# Side-chain recognition between a helical minibinder and phage EaA protein

Target, phage EaA protein from Klebsiella pneumoniae: MTDITELAQLRGRTVDYPYYLVECDCGKIYPSSELSGGEPMGDSGDYSDCYCPHCGEGEEHFAECADPETAWKAQQDKIDALVEALEKAQGMETYWKAQCRGITDHCEELQARIAELESRTVSVKLLTPEVRNALKAEGLADVLKDAAEYAPLTVGQWETLTKNWYQTFIGLSGSAAGIKVEAE

Starting binder: SPSPEQREAMRQMLQNLAMLLMIMRQHGASEERRREFRRMLEMTKEIFRLLLPPEEYERMKKILDELGRQ

Co-folded model of the target and the binder:
Amino acid sequence: MTDITELAQLRGRTVDYPYYLVECDCGKIYPSSELSGGEPMGDSGDYSDCYCPHCGEGEEHFAECADPETAWKAQQDKIDALVEALEKAQGMETYWKAQCRGITDHCEELQARIAELESRTVSVKLLTPEVRNALKAEGLADVLKDAAEYAPLTVGQWETLTKNWYQTFIGLSGSAAGIKVEAE
Amino acid sequence: SPSPEQREAMRQMLQNLAMLLMIMRQHGASEERRREFRRMLEMTKEIFRLLLPPEEYERMKKILDELGRQ
Repeated sequence: MTDITELAQLRGRTVDYPYYLVECDCGKIYPSSELSGGEPMGDSGDYSDCYCPHCGEGEEHFAECADPETAWKAQQDKIDALVEALEKAQGMETYWKAQCRGITDHCEELQARIAELESRTVSVKLLTPEVRNALKAEGLADVLKDAAEYAPLTVGQWETLTKNWYQTFIGLSGSAAGIKVEAE
Repeated sequence: SPSPEQREAMRQMLQNLAMLLMIMRQHGASEERRREFRRMLEMTKEIFRLLLPPEEYERMKKILDELGRQ
């Protein structure tokens, strides 16, 4: 992974001139010290041909750059543009990482709230579908609709509920004229 | 057939039984409380049998029996 520090080292480079700049038909510009070949051959003082290290072509395809100052500046401009584009991309990466963390945190908060709400509704759903449907068919759906109002129910409510049930039973038994009701 | 007041009392008894069942399922119950709940169901069936027309009683008996199955 190329980081900005490495690319920034390419900004504003200069060329050392024990040699000349080469411009090749392949579009590359580089110091003559980078040419391939050009090695001594035997005792005669002759040298082998030079070749472009980028495309492999011989001396007919490259020459000393006619305007090396302008050519170097053009290459430097390309490098500067690439560094700027990379800096923008890294900034976008940082931005989107922060956005993703924020979205993830919000999703976790929502999941916790859903779990809390689901735990509160469990007590209403404890009656089987068969019982719920039977109550609805008899017009007694309102026996169940207030369950959420009384939920969550506590163990301490047992005594109050049973007392109220017995009071209602006694009243109902007394209104049943001429009918005996046995507890067992 | 039962009066409107008697029908409301029956509805209230069913509501209390449903709430007791929810307490038992939500928190558990001692064997003593389970026996009490079963007794209340049987008493409910007996008084409903005396007050309701037979076909309506049979439908209500199914509901009460299902409550007892938990």

The site was a largely helical region of the target, between Ser123 and Ala176, with acidic, aliphatic and aromatic side chains. The binder had three helices and 70 residues, so every residue numbered above 70 here is the target's. Each round altered the best design so far, called the parent. All structures and effects on binding were computed, and none was measured.

## Round 1: Gln12Arg

Binder Gln12, in helix 1, only grazed target Thr168. Replacing it with arginine rendered the binder neither more nor less potent in the prediction. Arg12 found no lasting partner, which suggested that this position contributed little. The starting design remained the parent.

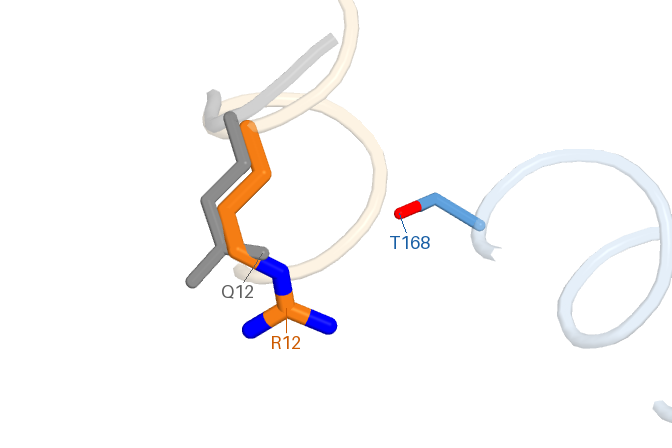
Gln12Arg near target Thr168, with the old side chain gray, the new one orange and target residues blue. These views use one predicted model apiece and draw its polar contacts as dashes; a bond that most other predictions lack is treated as absent in the text.

## Round 2: Glu66Ala

Glu66, in helix 3, rested against target Val131 and lay close to the like charge of Glu130. The computed verdict on alanine here was beneficial. Ala66 packed against Glu130, and binder Met22, His27 and Ile63 gained contacts with Ser123, Thr154 and Glu138, respectively. Removing one of two neighboring carboxylates probably relieved repulsion. This variant became the parent.

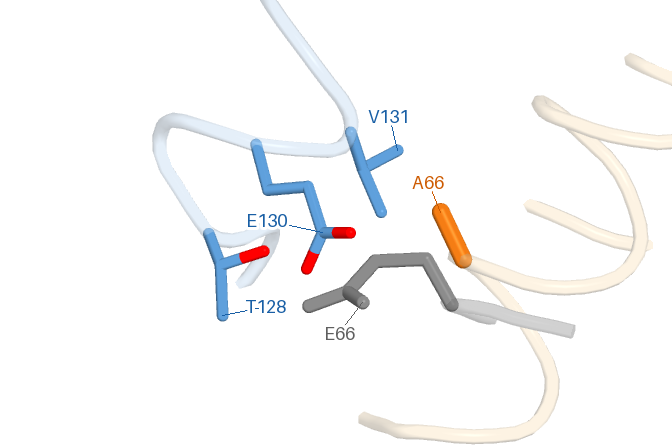
Glu66Ala with target Thr128, Glu130 and Val131.

## Round 3: Met13Arg

Met13, in helix 1, lay against target Trp165, Thr168 and Phe169. With arginine in its place, the binder was predicted to be far looser than the parent. Arg13 still met both aromatic rings and hydrogen-bonded to Thr168, but binder Gln6 lost its hydrogen bond to Ser175, and Arg11 its salt bridge to Asp146. One new bond probably could not repay the cost of placing a charge in a nonpolar patch. The substitution was discarded.

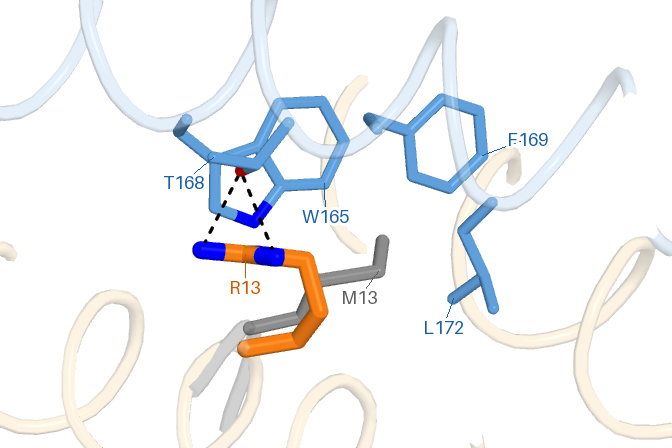
Met13Arg with target Trp165, Thr168, Phe169 and Leu172.

## Round 4: Met13Phe

The same methionine, seated on Trp165, Thr168 and Phe169, was next changed to phenylalanine. Versus the parent, this variant was expected to be much the weaker binder. Phe13 kept all three partners and added Leu172, so its contacts did not explain the loss. Together with Arg13, it suggested a need for a side chain that was slender and flexible as well as nonpolar. Met13 stayed.

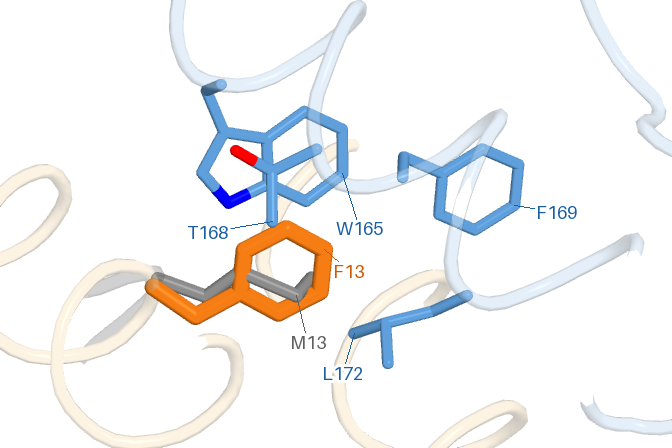
Met13Phe with target Trp165, Thr168, Phe169 and Leu172.

## Round 5: Leu50Met and Leu51Met

In helix 2, Leu50 had no persistent target contact, while Leu51 touched Leu172 and Ala176. Changing both to methionine left the modelled binding about as tight as before. Met51 kept the same partners and Met50 only brushed Ala176, consistent with an exchange of similarly sized nonpolar groups. The parent was retained.

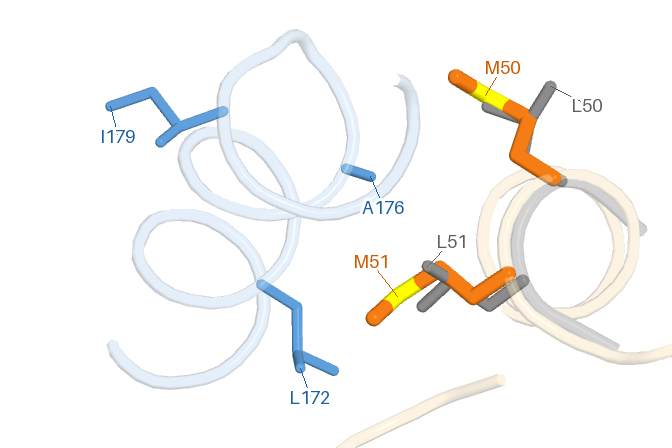
Leu50Met and Leu51Met with target Leu172, Ala176 and Ile179.

## Round 6: Ile23Glu

Ile23, in helix 1, nestled against target Leu153, Gln157 and Trp158. The glutamate variant, set against the parent, was a weaker binder in the calculation. Glu23 hydrogen-bonded to Tyr150 and the Leu153 backbone, but binder Met19 and Met22 both lost their hold on Leu153. The new bonds probably did not offset stripping water from a carboxylate and disturbing the nonpolar cluster. Ile23 was kept.

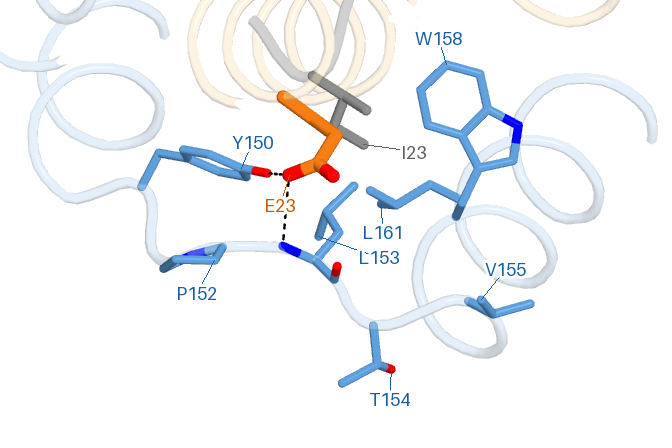
Ile23Glu with target residues including Tyr150, Leu153 and Trp158.

## Round 7: Gln12Glu and Leu21Gln

In helix 1, Gln12 skimmed target Thr168 and Leu21 packed against Leu127. Together, the substitutions rendered the binder less potent in the prediction. Glu12 still skimmed Thr168, whereas Gln21 scarcely reached Leu127, and binder Met22 and Gln70 lost contacts with Leu126. Weaker nonpolar packing was a plausible cause, although the added negative charge could not be excluded. Neither change was kept.

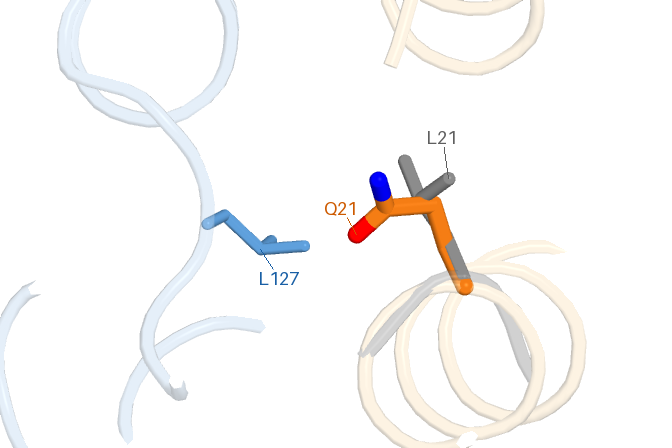
Leu21Gln beside target Leu127.

## Round 8: Thr44Tyr

Thr44, in helix 2, made only glancing contact with target Trp165. The computed verdict on tyrosine was detrimental. Tyr44 did pack against Trp165, and other contacts formed, but binder Leu21 parted from Leu127, His27 from Thr154, and Ala66 from Glu130. The large ring may have shifted the binder's seating, trading distant contacts for local ones. The parent stood.

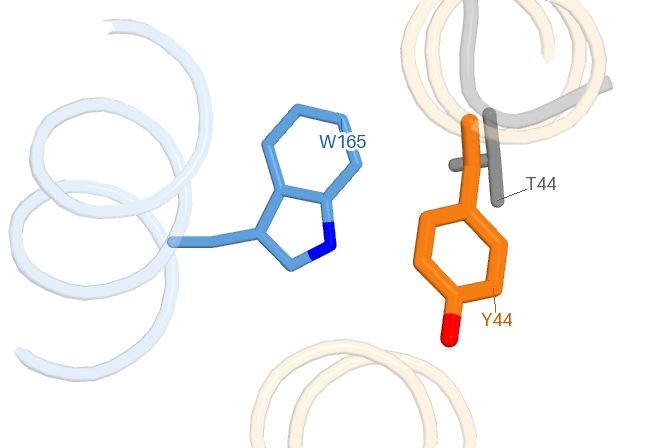
Thr44Tyr beside target Trp165.

## Round 9: Asn16Trp and Met19Gln

In helix 1, Asn16 hydrogen-bonded to the backbone of target Leu161 and touched Trp165, while Met19 met Ala147, Tyr150, Leu153 and Leu161. The double variant was predicted to be looser than the parent. Trp16 spread across Leu161, Asn164, Trp165 and Thr168 but gave up the hydrogen bond, and Gln19 no longer packed on Ala147 or Tyr150. Either loss could have been responsible, and both substitutions were dropped.

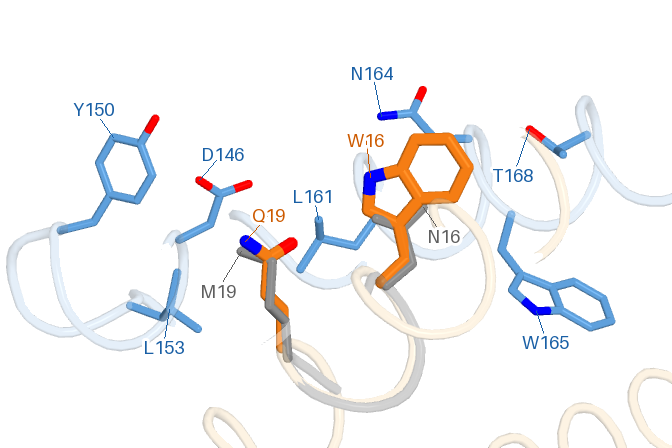
Asn16Trp and Met19Gln with target residues including Tyr150, Leu153, Leu161 and Trp165.

## Round 10: His27Asn and Arg33Gln

His27, in helix 1, hydrogen-bonded to the backbone of target Leu153 and touched Thr154 and Val155. Arg33, in helix 2, leaned on Trp158. Versus the parent, the double variant was expected to be an equally good binder. Asn27 made only faint contacts, but binder Gln26 took up a bond to the Leu153 backbone, perhaps compensating, and Gln33 still met Trp158. The parent did not change.

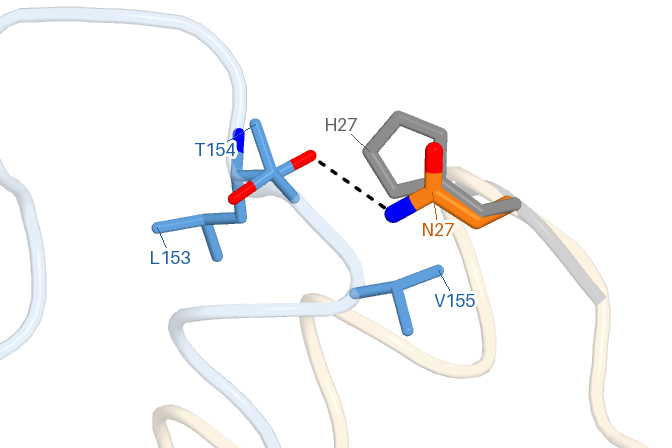
His27Asn with target Leu153, Thr154 and Val155.

## Round 11: Leu20Trp

Leu20, in helix 1, sat among target Trp158, Leu161 and Thr162. Tryptophan there left the binder holding the target less tightly in the model. Trp20 kept the first two partners and hydrogen-bonded to Thr162, but binder Met19 lost Leu153, Leu21 lost Leu127, and the Arg11 salt bridge to Asp146 disappeared. The indole was probably too large to fit without displacing its neighbors. Leu20 remained.

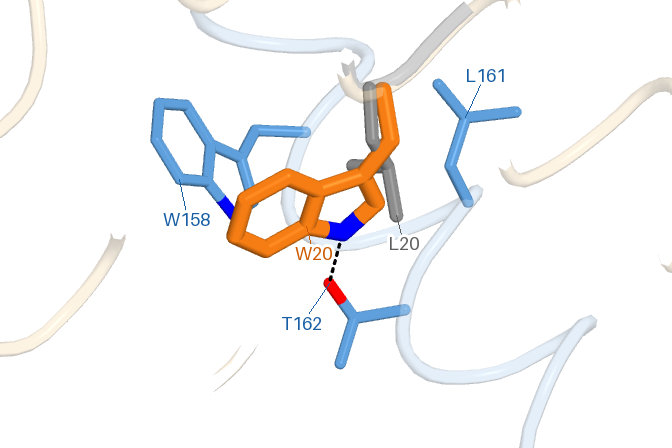
Leu20Trp with target Trp158, Leu161 and Thr162.

## Round 12: Leu17Trp

Leu17, in helix 1, packed against target Trp165. Set against the parent, the tryptophan variant was a far weaker binder by computation. Despite its size, Trp17 hardly touched Trp165, and binder Leu21 and Met22 both separated from Leu127. The ring apparently could not occupy the leucine's space and may have unsettled the helix. It was not carried forward.

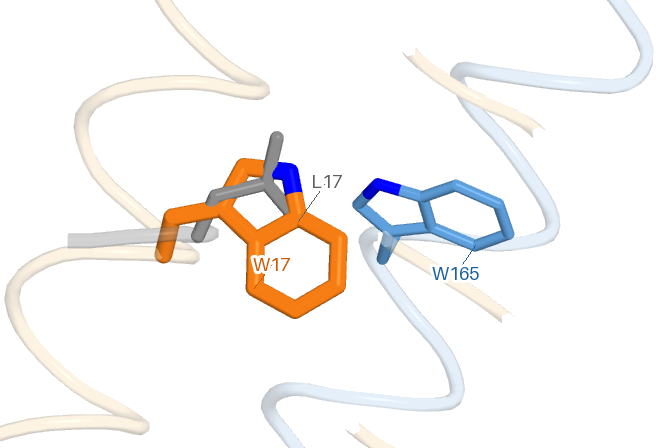
Leu17Trp beside target Trp165.

## Round 13: Ala18Val and Arg33Tyr

Ala18, in helix 1, lightly touched target Leu127 and Val143, and Arg33, in helix 2, lay on Trp158. The two substitutions rendered the binder more potent in the prediction. Val18 packed against Ala147, as binder Gln15 now did, while Tyr33 covered Val155 as well as Trp158. Both extended nonpolar contact, so this round alone could not apportion the gain. The double variant became the parent.

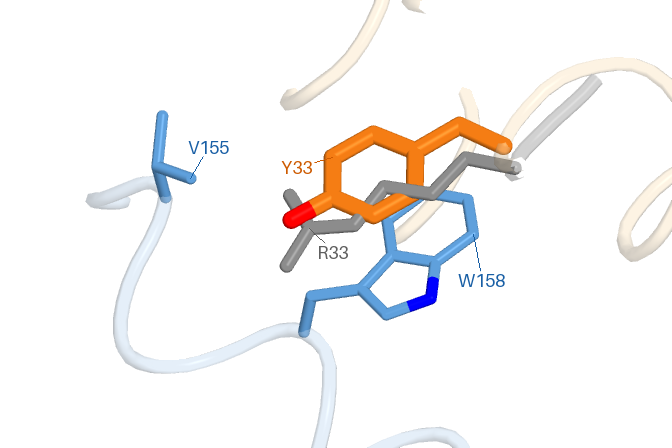
Arg33Tyr with target Val155 and Trp158.

## Round 14: Tyr33Gln

The new Tyr33, resting on target Val155 and Trp158, was changed to glutamine. The computed verdict was that this was inconsequential. Gln33 kept Trp158 and gave up Val155. The aromatic ring thus seemed dispensable, pointing to Val18 as the likelier source of the previous gain, though Ala18Val had not been tried alone. The parent kept Tyr33.

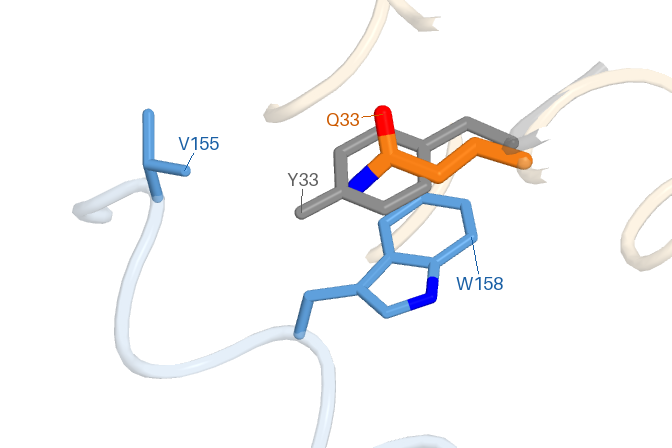
Tyr33Gln with target Val155 and Trp158.

## Round 15: Arg69Ala

Arg69, in helix 3, formed a salt bridge with target Glu130. With alanine there, the binder was predicted to be on par with the parent. Ala69 had no stable target contact. The ion pair, near the chain's end, probably added little because water competed for both charges. Arg69 was retained.

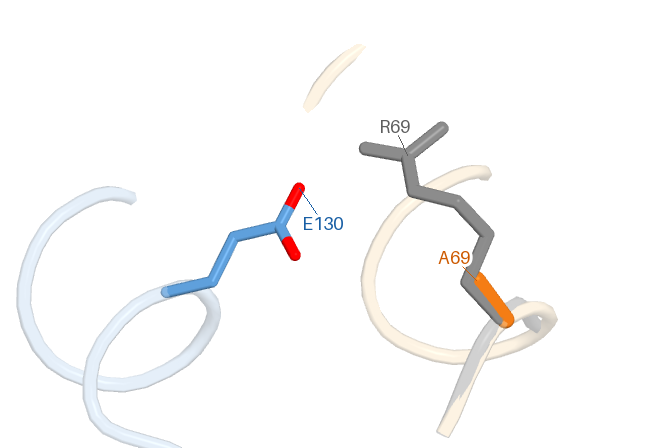
Arg69Ala near target Glu130.

## Round 16: Gln12His

Gln12, still in marginal contact with target Thr168, was replaced by histidine. Versus the parent, the variant was expected to be an equally good binder. Like Arg12, His12 had no regular partner, again suggesting a peripheral position. Binder Met22 lost Ser123 and Gln70 lost a bond to the Thr128 backbone, without evident cost. The parent was unchanged.

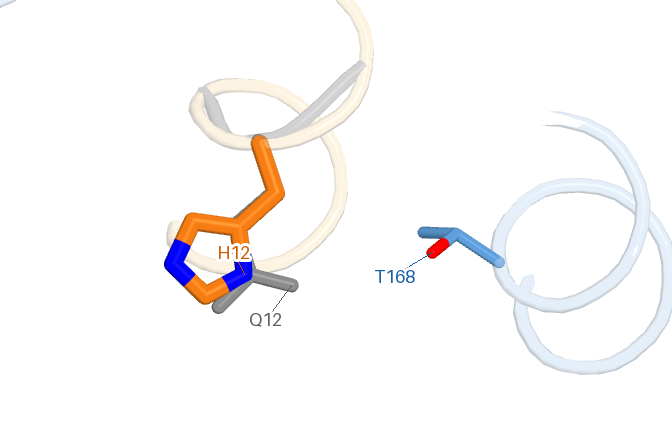
Gln12His near target Thr168.

## The resulting design and what the target favored

The best design came from round 13 and carried Ala18Val, Arg33Tyr and Glu66Ala. It was predicted to bind far better than the starting design, with a confidently modelled interface.

Final binder: SPSPEQREAMRQMLQNLVMLLMIMRQHGASEEYRREFRRMLEMTKEIFRLLLPPEEYERMKKILDALGRQ

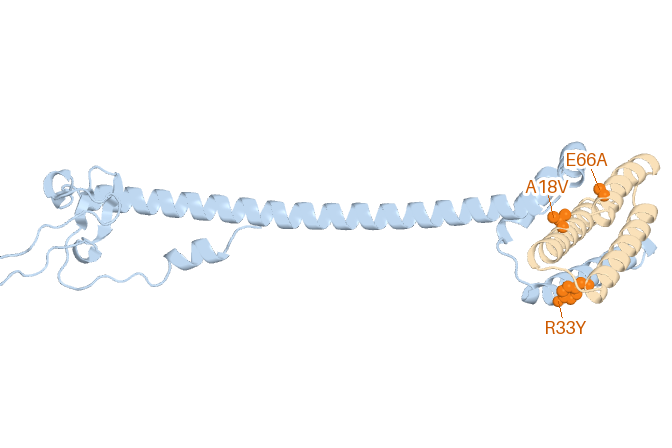
The final complex, with the target pale blue, the binder pale orange and side chains that differ from the start as orange spheres.

The predictions favored nonpolar side chains of moderate size along helix 1. Flexible Met13 suited target Trp165 and Phe169, Leu17 suited Trp165, and Leu20 and Ile23 suited the surface around Trp158. Evidence from paired substitutions, less certain, supported small, branched Val18 against Ala147, Met19 against Tyr150, Leu21 against Leu127, and Asn16 bonded to the Leu161 backbone. Binder Met40, Met43 and Ile47 extended the nonpolar face from helix 2 but were never varied.

In helix 3, the predictions favored a small, neutral residue at position 66 beside target Glu130. Positions 12, 27, 33, 50, 51 and 69 tolerated some change. They disfavored an acid facing Glu130, charges at positions 13 and 23, and bulky rings at 13, 17, 20 and 44, even where these brought a new contact or hydrogen bond.